Redesigning a minibinder against a TetR/AcrR family regulator domain

The target was a TetR/AcrR family transcriptional regulator C-terminal domain-containing protein from Amycolatopsis.

Target sequence: MLAHPWSPALLGRPLLGPNVLARTEVIQAKLVQAGLAELELAAATRTLAGFVLGASLADATWHRLDDPSAIAKVRAHILDSAERYPTLSTSGFVDAGWPDDELFVFGLDRVLDRLLART

Starting binder: DEEEEEEFEEILKENIKEIMKFLEKKTHIIKDVVKKRMAKTNNEKKKIILLAVVTIAYFLYDIVYVLVEEIKE

All structures and binding changes described here were computed, not measured in a lab.

The first variant made two replacements in the binder's second helix, I56W and F59E. I56 had rested against target I27 and L48, and F59 against target R23 and I27. Predicted affinity was level with the starting design, which remained the running best. Tryptophan also reached target A49, while glutamate gave up I27 for a salt bridge with R23, so gains and losses may have cancelled.

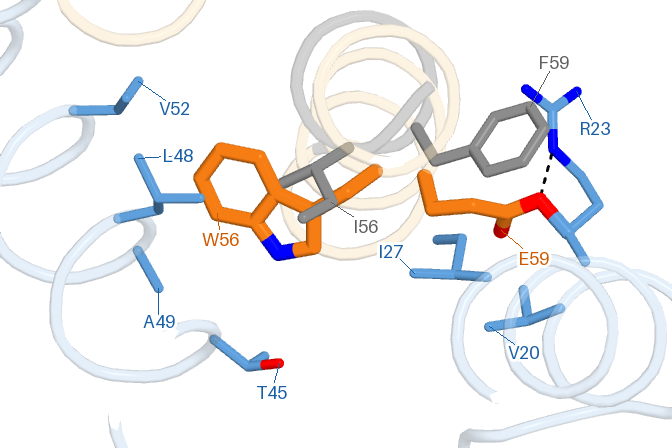
I56W and F59E near target R23, I27, L48 and A49, with old side chains gray, new ones orange and target residues blue. These views use one predicted model apiece and draw its polar contacts as dashes; the text counts only contacts that most of the models share.

Next, I56W was paired with L50T, replacing a leucine that lay against target L116. This binder was predicted to bind far less strongly. Tryptophan added a hydrogen bond to the backbone of target T45, but threonine only grazed L116. Since W56 had been tolerated before, the lost hydrophobic contact was the likelier cause.

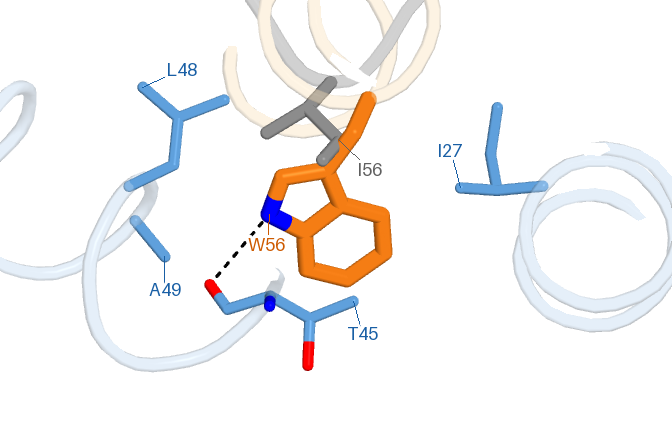
I56W among target I27, T45, L48 and A49.

T55L and F59N followed. T55 had only brushed target V26, I27 and K30, while F59 lay on target R23 and I27. The pair made the binder more potent in the prediction and became the running best. Leucine settled against R23, I27 and K30, and asparagine kept its predecessor's contacts while hydrogen bonding to target T24. Fuller packing, the new polar bond or both could have helped.

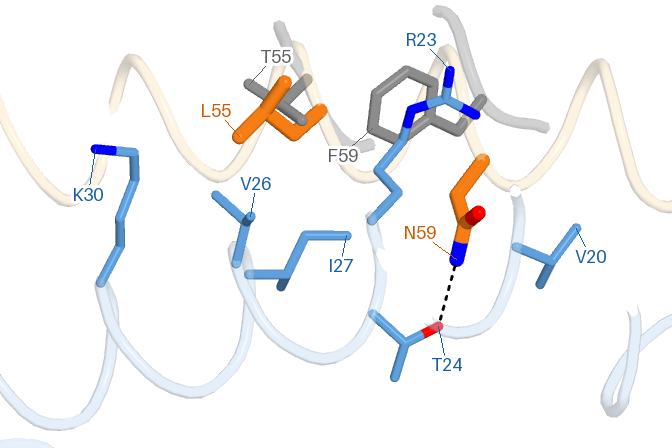
T55L and F59N beside target R23, T24, I27 and K30.

On that background came K25R and R37D in the first helix. K25 had formed a salt bridge with target D101, and R37 had bridged target D109 and D113 while touching L112 and L116. Computed affinity hardly moved. Arginine kept the D101 bridge, but aspartate made no lasting contact, suggesting that R37's bridges were dispensable here.

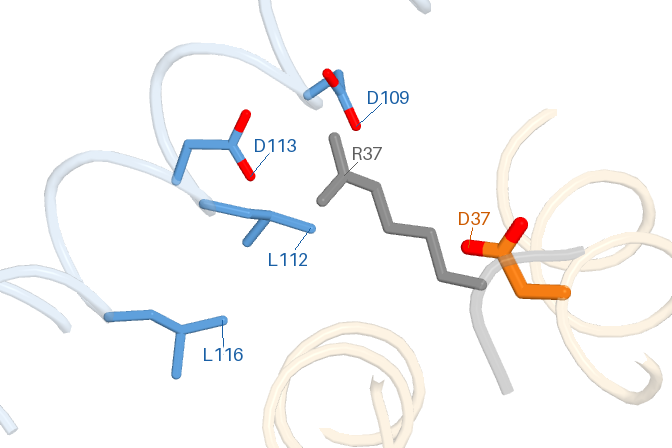
R37D near target D109, L112, D113 and L116.

I49V and I56Y replaced two isoleucines, the first touching target A34 and L116, the second target I27, T45 and L48. Predicted binding was impaired. Tyrosine kept the same neighbors, whereas the shorter valine lost A34. That may have loosened the packing, though a poor fit of the tyrosine was also possible.

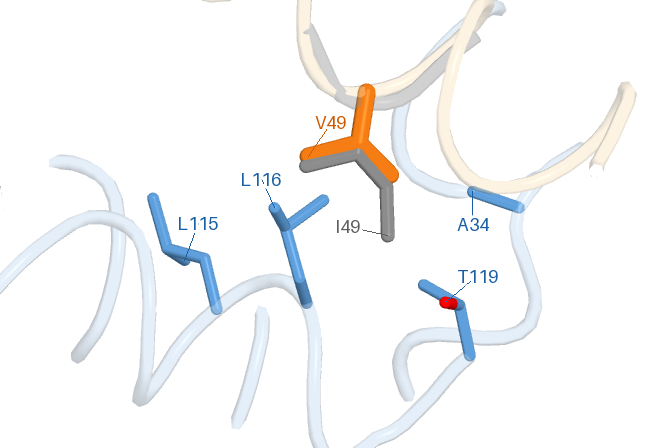
I49V near target A34, L115 and L116.

R37L replaced the arginine bridging target D109 and D113, and I48N an isoleucine touching target K30 and Q33. The modelled interface bound worse. Leucine made only glancing contacts, and asparagine retained just K30. Given the tolerance of R37D, lost salt bridges alone did not explain the drop.

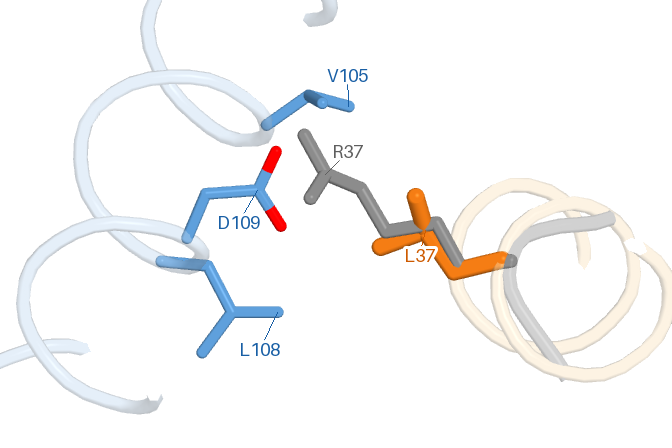
R37L near target V105, L108 and D109, with the old binder overlaid on the new pose.

F22T and L67F came next. F22 had covered target S56, D59, A60 and H63, while L67 had no stable partner. The variant showed about the same predicted affinity as the running best. Threonine lost H63 but hydrogen bonded to the S56 backbone, and F67 found no lasting contact. The ring at 22 appeared unnecessary.

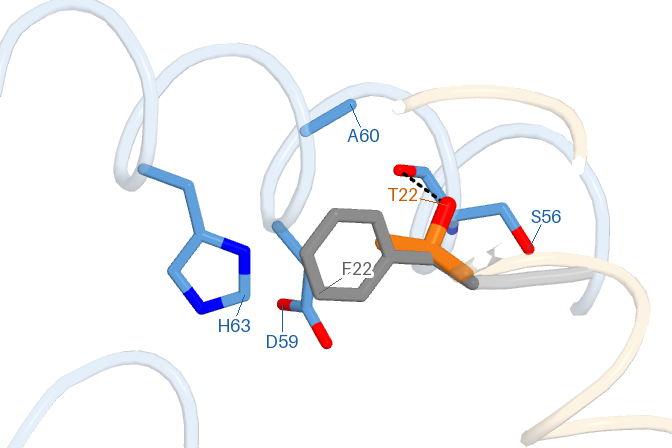
F22T beside target S56, D59, A60 and H63.

I49Y and L55F put aromatic rings where I49 had touched target A34 and L116 and L55 had touched target R23, I27 and K30. The binder was expected to bind far less strongly. Tyrosine traded A34 for target L36 and T119, and phenylalanine lost K30. Rigid rings may have fitted these sites less well than branched aliphatic chains.

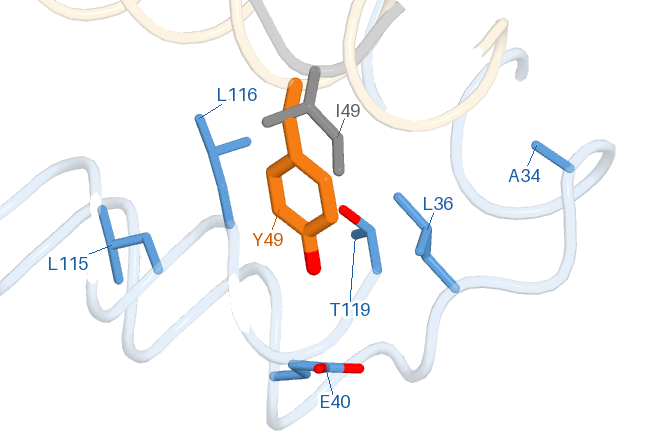
I49Y among target A34, L36, L116 and T119.

I49L changed the isoleucine on target A34 and L116 again, alongside V64A at a valine that just reached target L53. Predicted potency fell sharply. The binder shifted, with leucine leaving A34 for target L48, L112 and L115 while keeping L116, and alanine making no stable contact. All three replacements at 49 had lost A34, hinting that isoleucine's shape mattered, though none was tested alone.

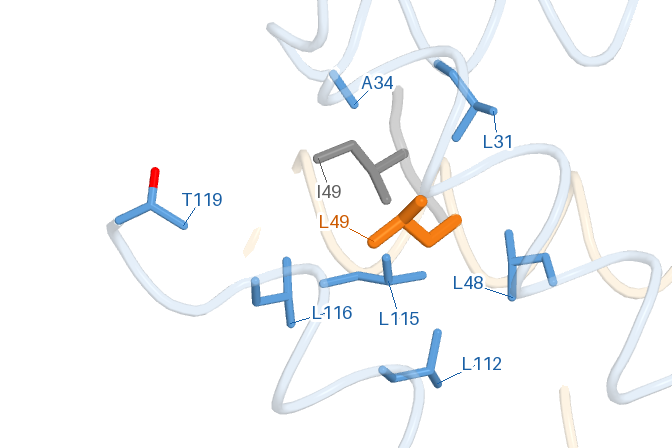
I49L among target A34, L48, L112, L115 and L116.

F22H and L50R replaced the ring over target S56, D59, A60 and H63 and the leucine on target L116. Computed affinity moved steeply downward. Histidine kept all but H63, much as the tolerated threonine had, while arginine scarcely met L116. As with L50T, weakened hydrophobic packing at 50 was the likelier reason.

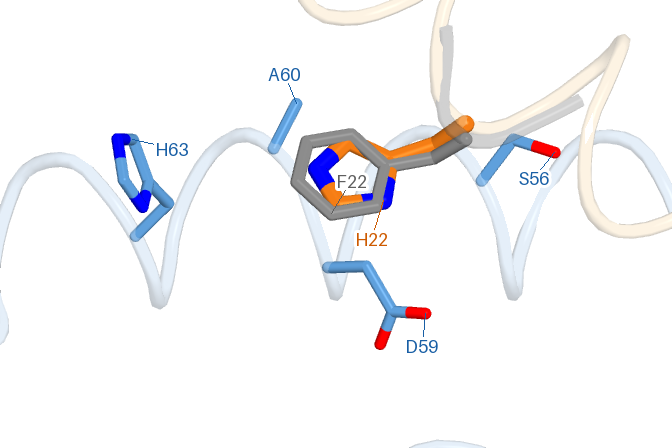
F22H beside target S56, D59, A60 and H63.

R37L, at the arginine bridging target D109 and D113, was then combined with Y58E, at a tyrosine resting on target R23. Modelled binding was impaired. Glutamate formed a salt bridge with R23, and leucine again only skimmed the target. Both R37L variants had now lost ground, so leucine may have suited this acidic patch poorly.

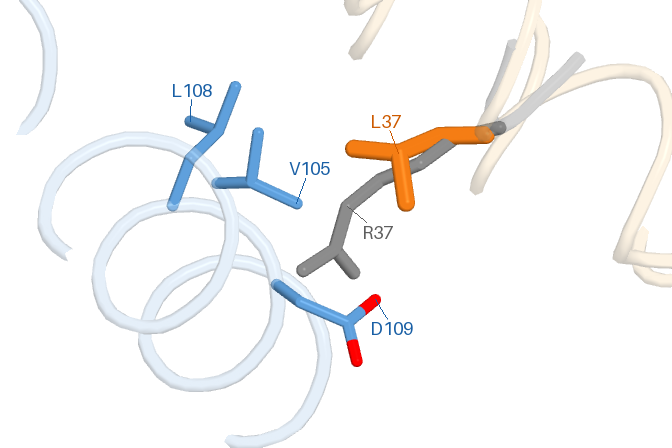
R37L near target V105, L108 and D109, with the old binder superimposed on the new pose.

F22N and L67F revisited the ring over target S56, D59, A60 and H63 and the leucine without a stable partner. The predicted interface bound about as well as the running best. Asparagine kept only S56, and phenylalanine grazed target L15. Shedding those contacts at little cost again suggested that position 22 contributed little.

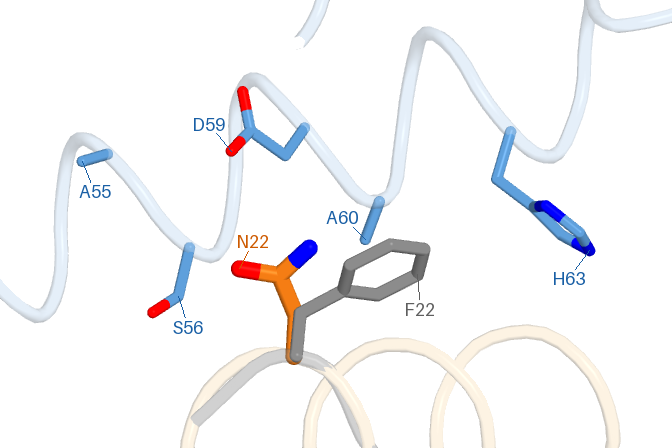
F22N near target S56, D59, A60 and H63.

R37E reversed the charge facing target D109 and D113, and A52G trimmed an alanine touching target L31. The variant showed a predicted loss in affinity. Glutamate sat near the like-charged D109, and glycine lost L31. Repulsion was plausible, but aspartate at 37 had been tolerated, so the missing methyl group or glycine's tendency to loosen helices could have been responsible.

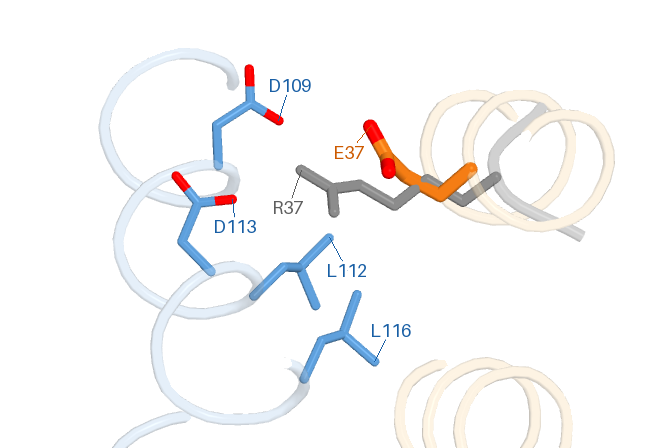
R37E near target D109, L112, D113 and L116.

L23G and K46F replaced a leucine on target S56 and a lysine on target L116 and T119. This binder was predicted to bind much less strongly. Glycine hardly reached S56, and phenylalanine kept only L116. Both sites lost contact, and glycine may also have destabilized the first helix.

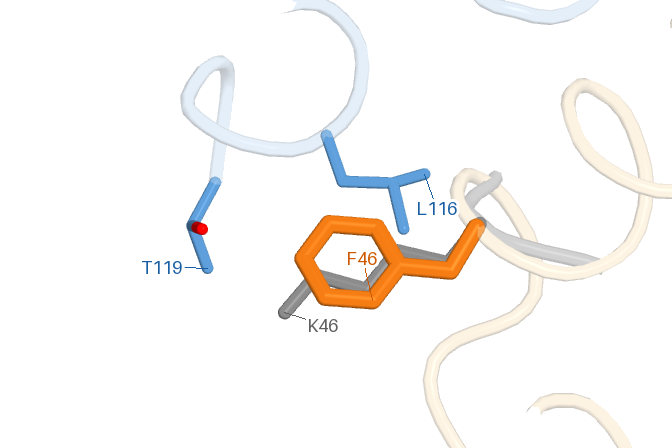
K46F beside target L116 and T119.

I56Q and L60V altered neighbors on the second helix. I56 had touched target I27, T45 and L48, and L60 target A49, V52 and L53. The binder became far less potent in the prediction. Glutamine lay among I27, L48, A49 and V52, while valine kept only L53. Burying a polar amide and shortening the adjacent side chain probably suited this hydrophobic surface badly.

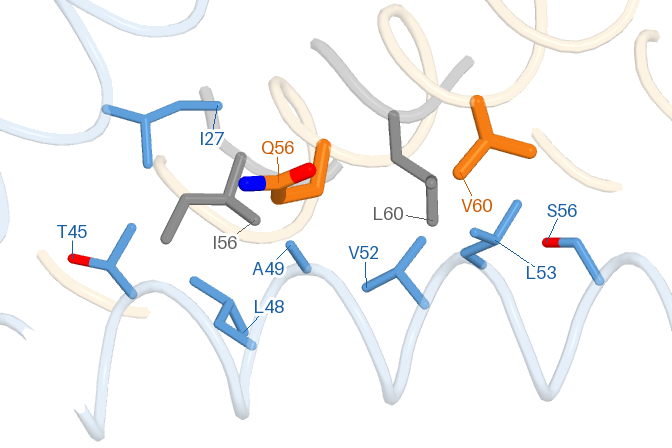
I56Q and L60V among target I27, L48, A49, V52 and L53.

I63M replaced an isoleucine touching target L15 and V20, and L67I the leucine with no stable partner. Computed affinity stayed roughly where it was. Methionine kept both contacts and I67 reached L15, suggesting that this end of the helix accepted different hydrophobic shapes.

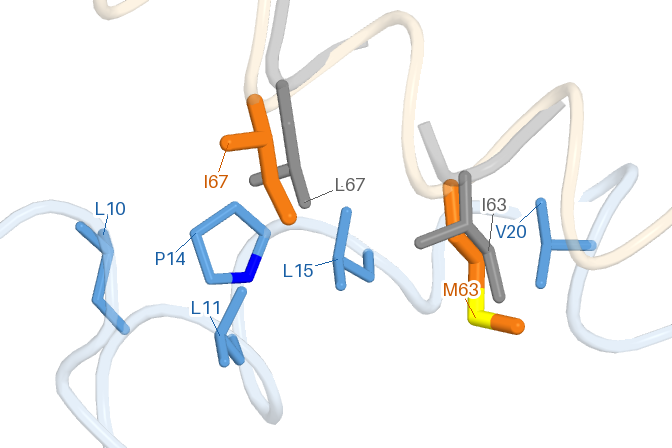
I63M and L67I near target P14, L15 and V20.

K25N and K26Y replaced two lysines. Both had formed salt bridges with target D101, and K26 also bridged target D59 and touched A55 and F104. Predicted binding was severely impaired. Asparagine made no lasting contact, and tyrosine lay against A55, S56, D59 and F104 without any charge pairing. The acidic patch probably needed positive charge, though the two lysines' shares could not be separated.

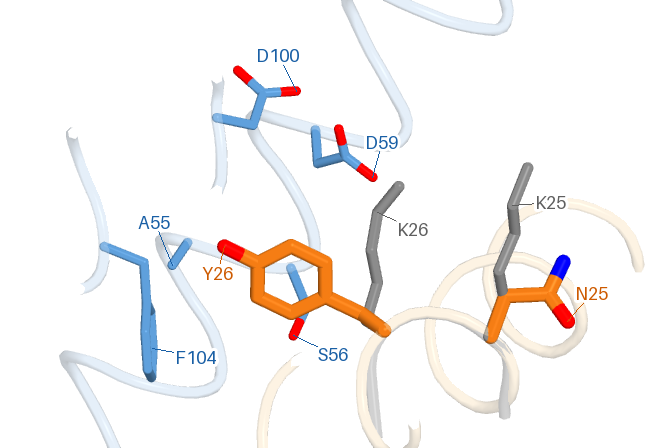
K25N and K26Y near target A55, S56, D59 and F104, with the old binder overlaid on the new pose.

N15F replaced an asparagine hydrogen bonded to target T61, and I48N the isoleucine on target K30 and Q33. The modelled interface bound better, and this variant became the running best. Phenylalanine spread across target L57, A60, T61 and R64, while asparagine kept K30 and hydrogen bonded to Q33. I48N had earlier appeared in a weaker variant, so the ring's broader packing was the more tempting explanation, but neither replacement was isolated.

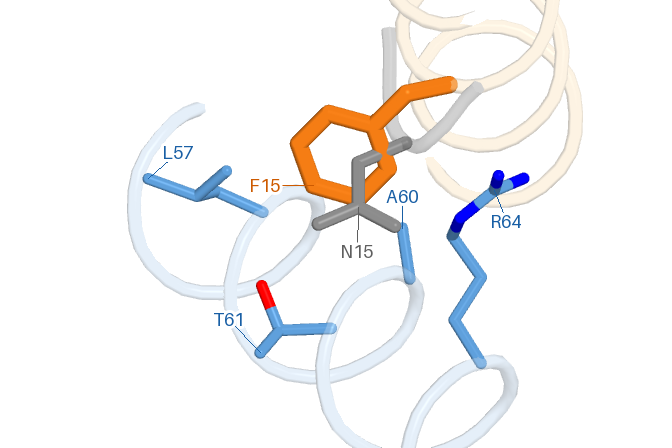
N15F beside target L57, A60, T61 and R64.

F22Q and I63M were made on this background, where F22 covered target S56, D59, A60 and H63 and I63 touched target V20. Predicted affinity was on a par with the running best. Glutamine lost only H63, and methionine added target P14 and L15, consistent with both positions being permissive.

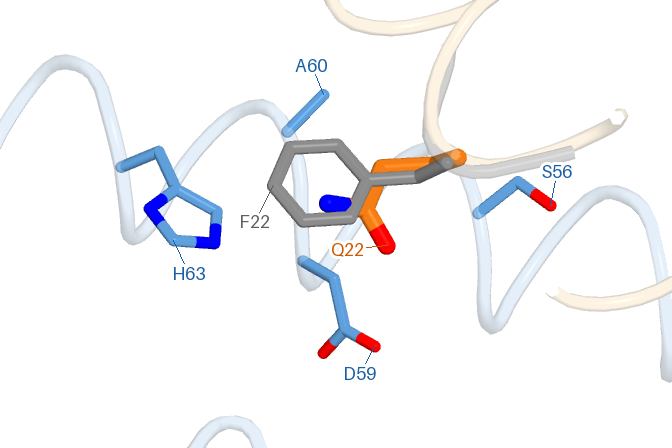
F22Q beside target S56, D59, A60 and H63.

The best design overall carried T55L, F59N, N15F and I48N. It had a confidently predicted interface and was expected to bind better than the starting design.

Final binder: DEEEEEEFEEILKEFIKEIMKFLEKKTHIIKDVVKKRMAKTNNEKKKNILLAVVLIAYNLYDIVYVLVEEIKE

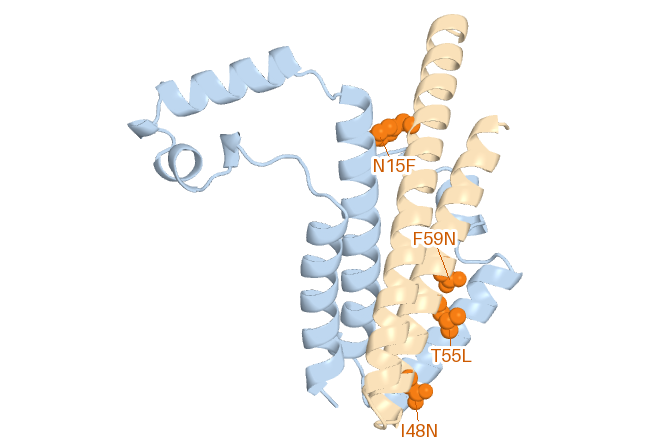
The final complex, with the target pale blue, the binder pale orange and side chains that differ from the start shown as orange spheres.

Because replacements came in pairs, the lessons for single positions are inferences. The predictions favored a hydrophobic face on the binder's second helix, with I49 and L50 against target L116, A52 on target L31, and I56 and L60 over the surface formed by target I27, L48, A49, V52 and L53. Beside it, they favored L55 against target I27 and K30, and amides at binder 59 and 48 that could hydrogen bond to target T24 and Q33. On the first helix, they favored F15 across target L57, A60, T61 and R64, and positive side chains at 25 and 26 facing target D101 and D59. Arginine at 37 remained a reasonable but nonessential partner for target D109 and D113, while binder positions 22, 63 and 67 allowed variety.

The predictions argued against reshaping I49, putting polar side chains at 50 or 56, shortening L60, removing both lysine charges, or placing glycine in the helices. Leucine at 37 and phenylalanine at 46 or 55 also appeared only in variants predicted to bind more weakly.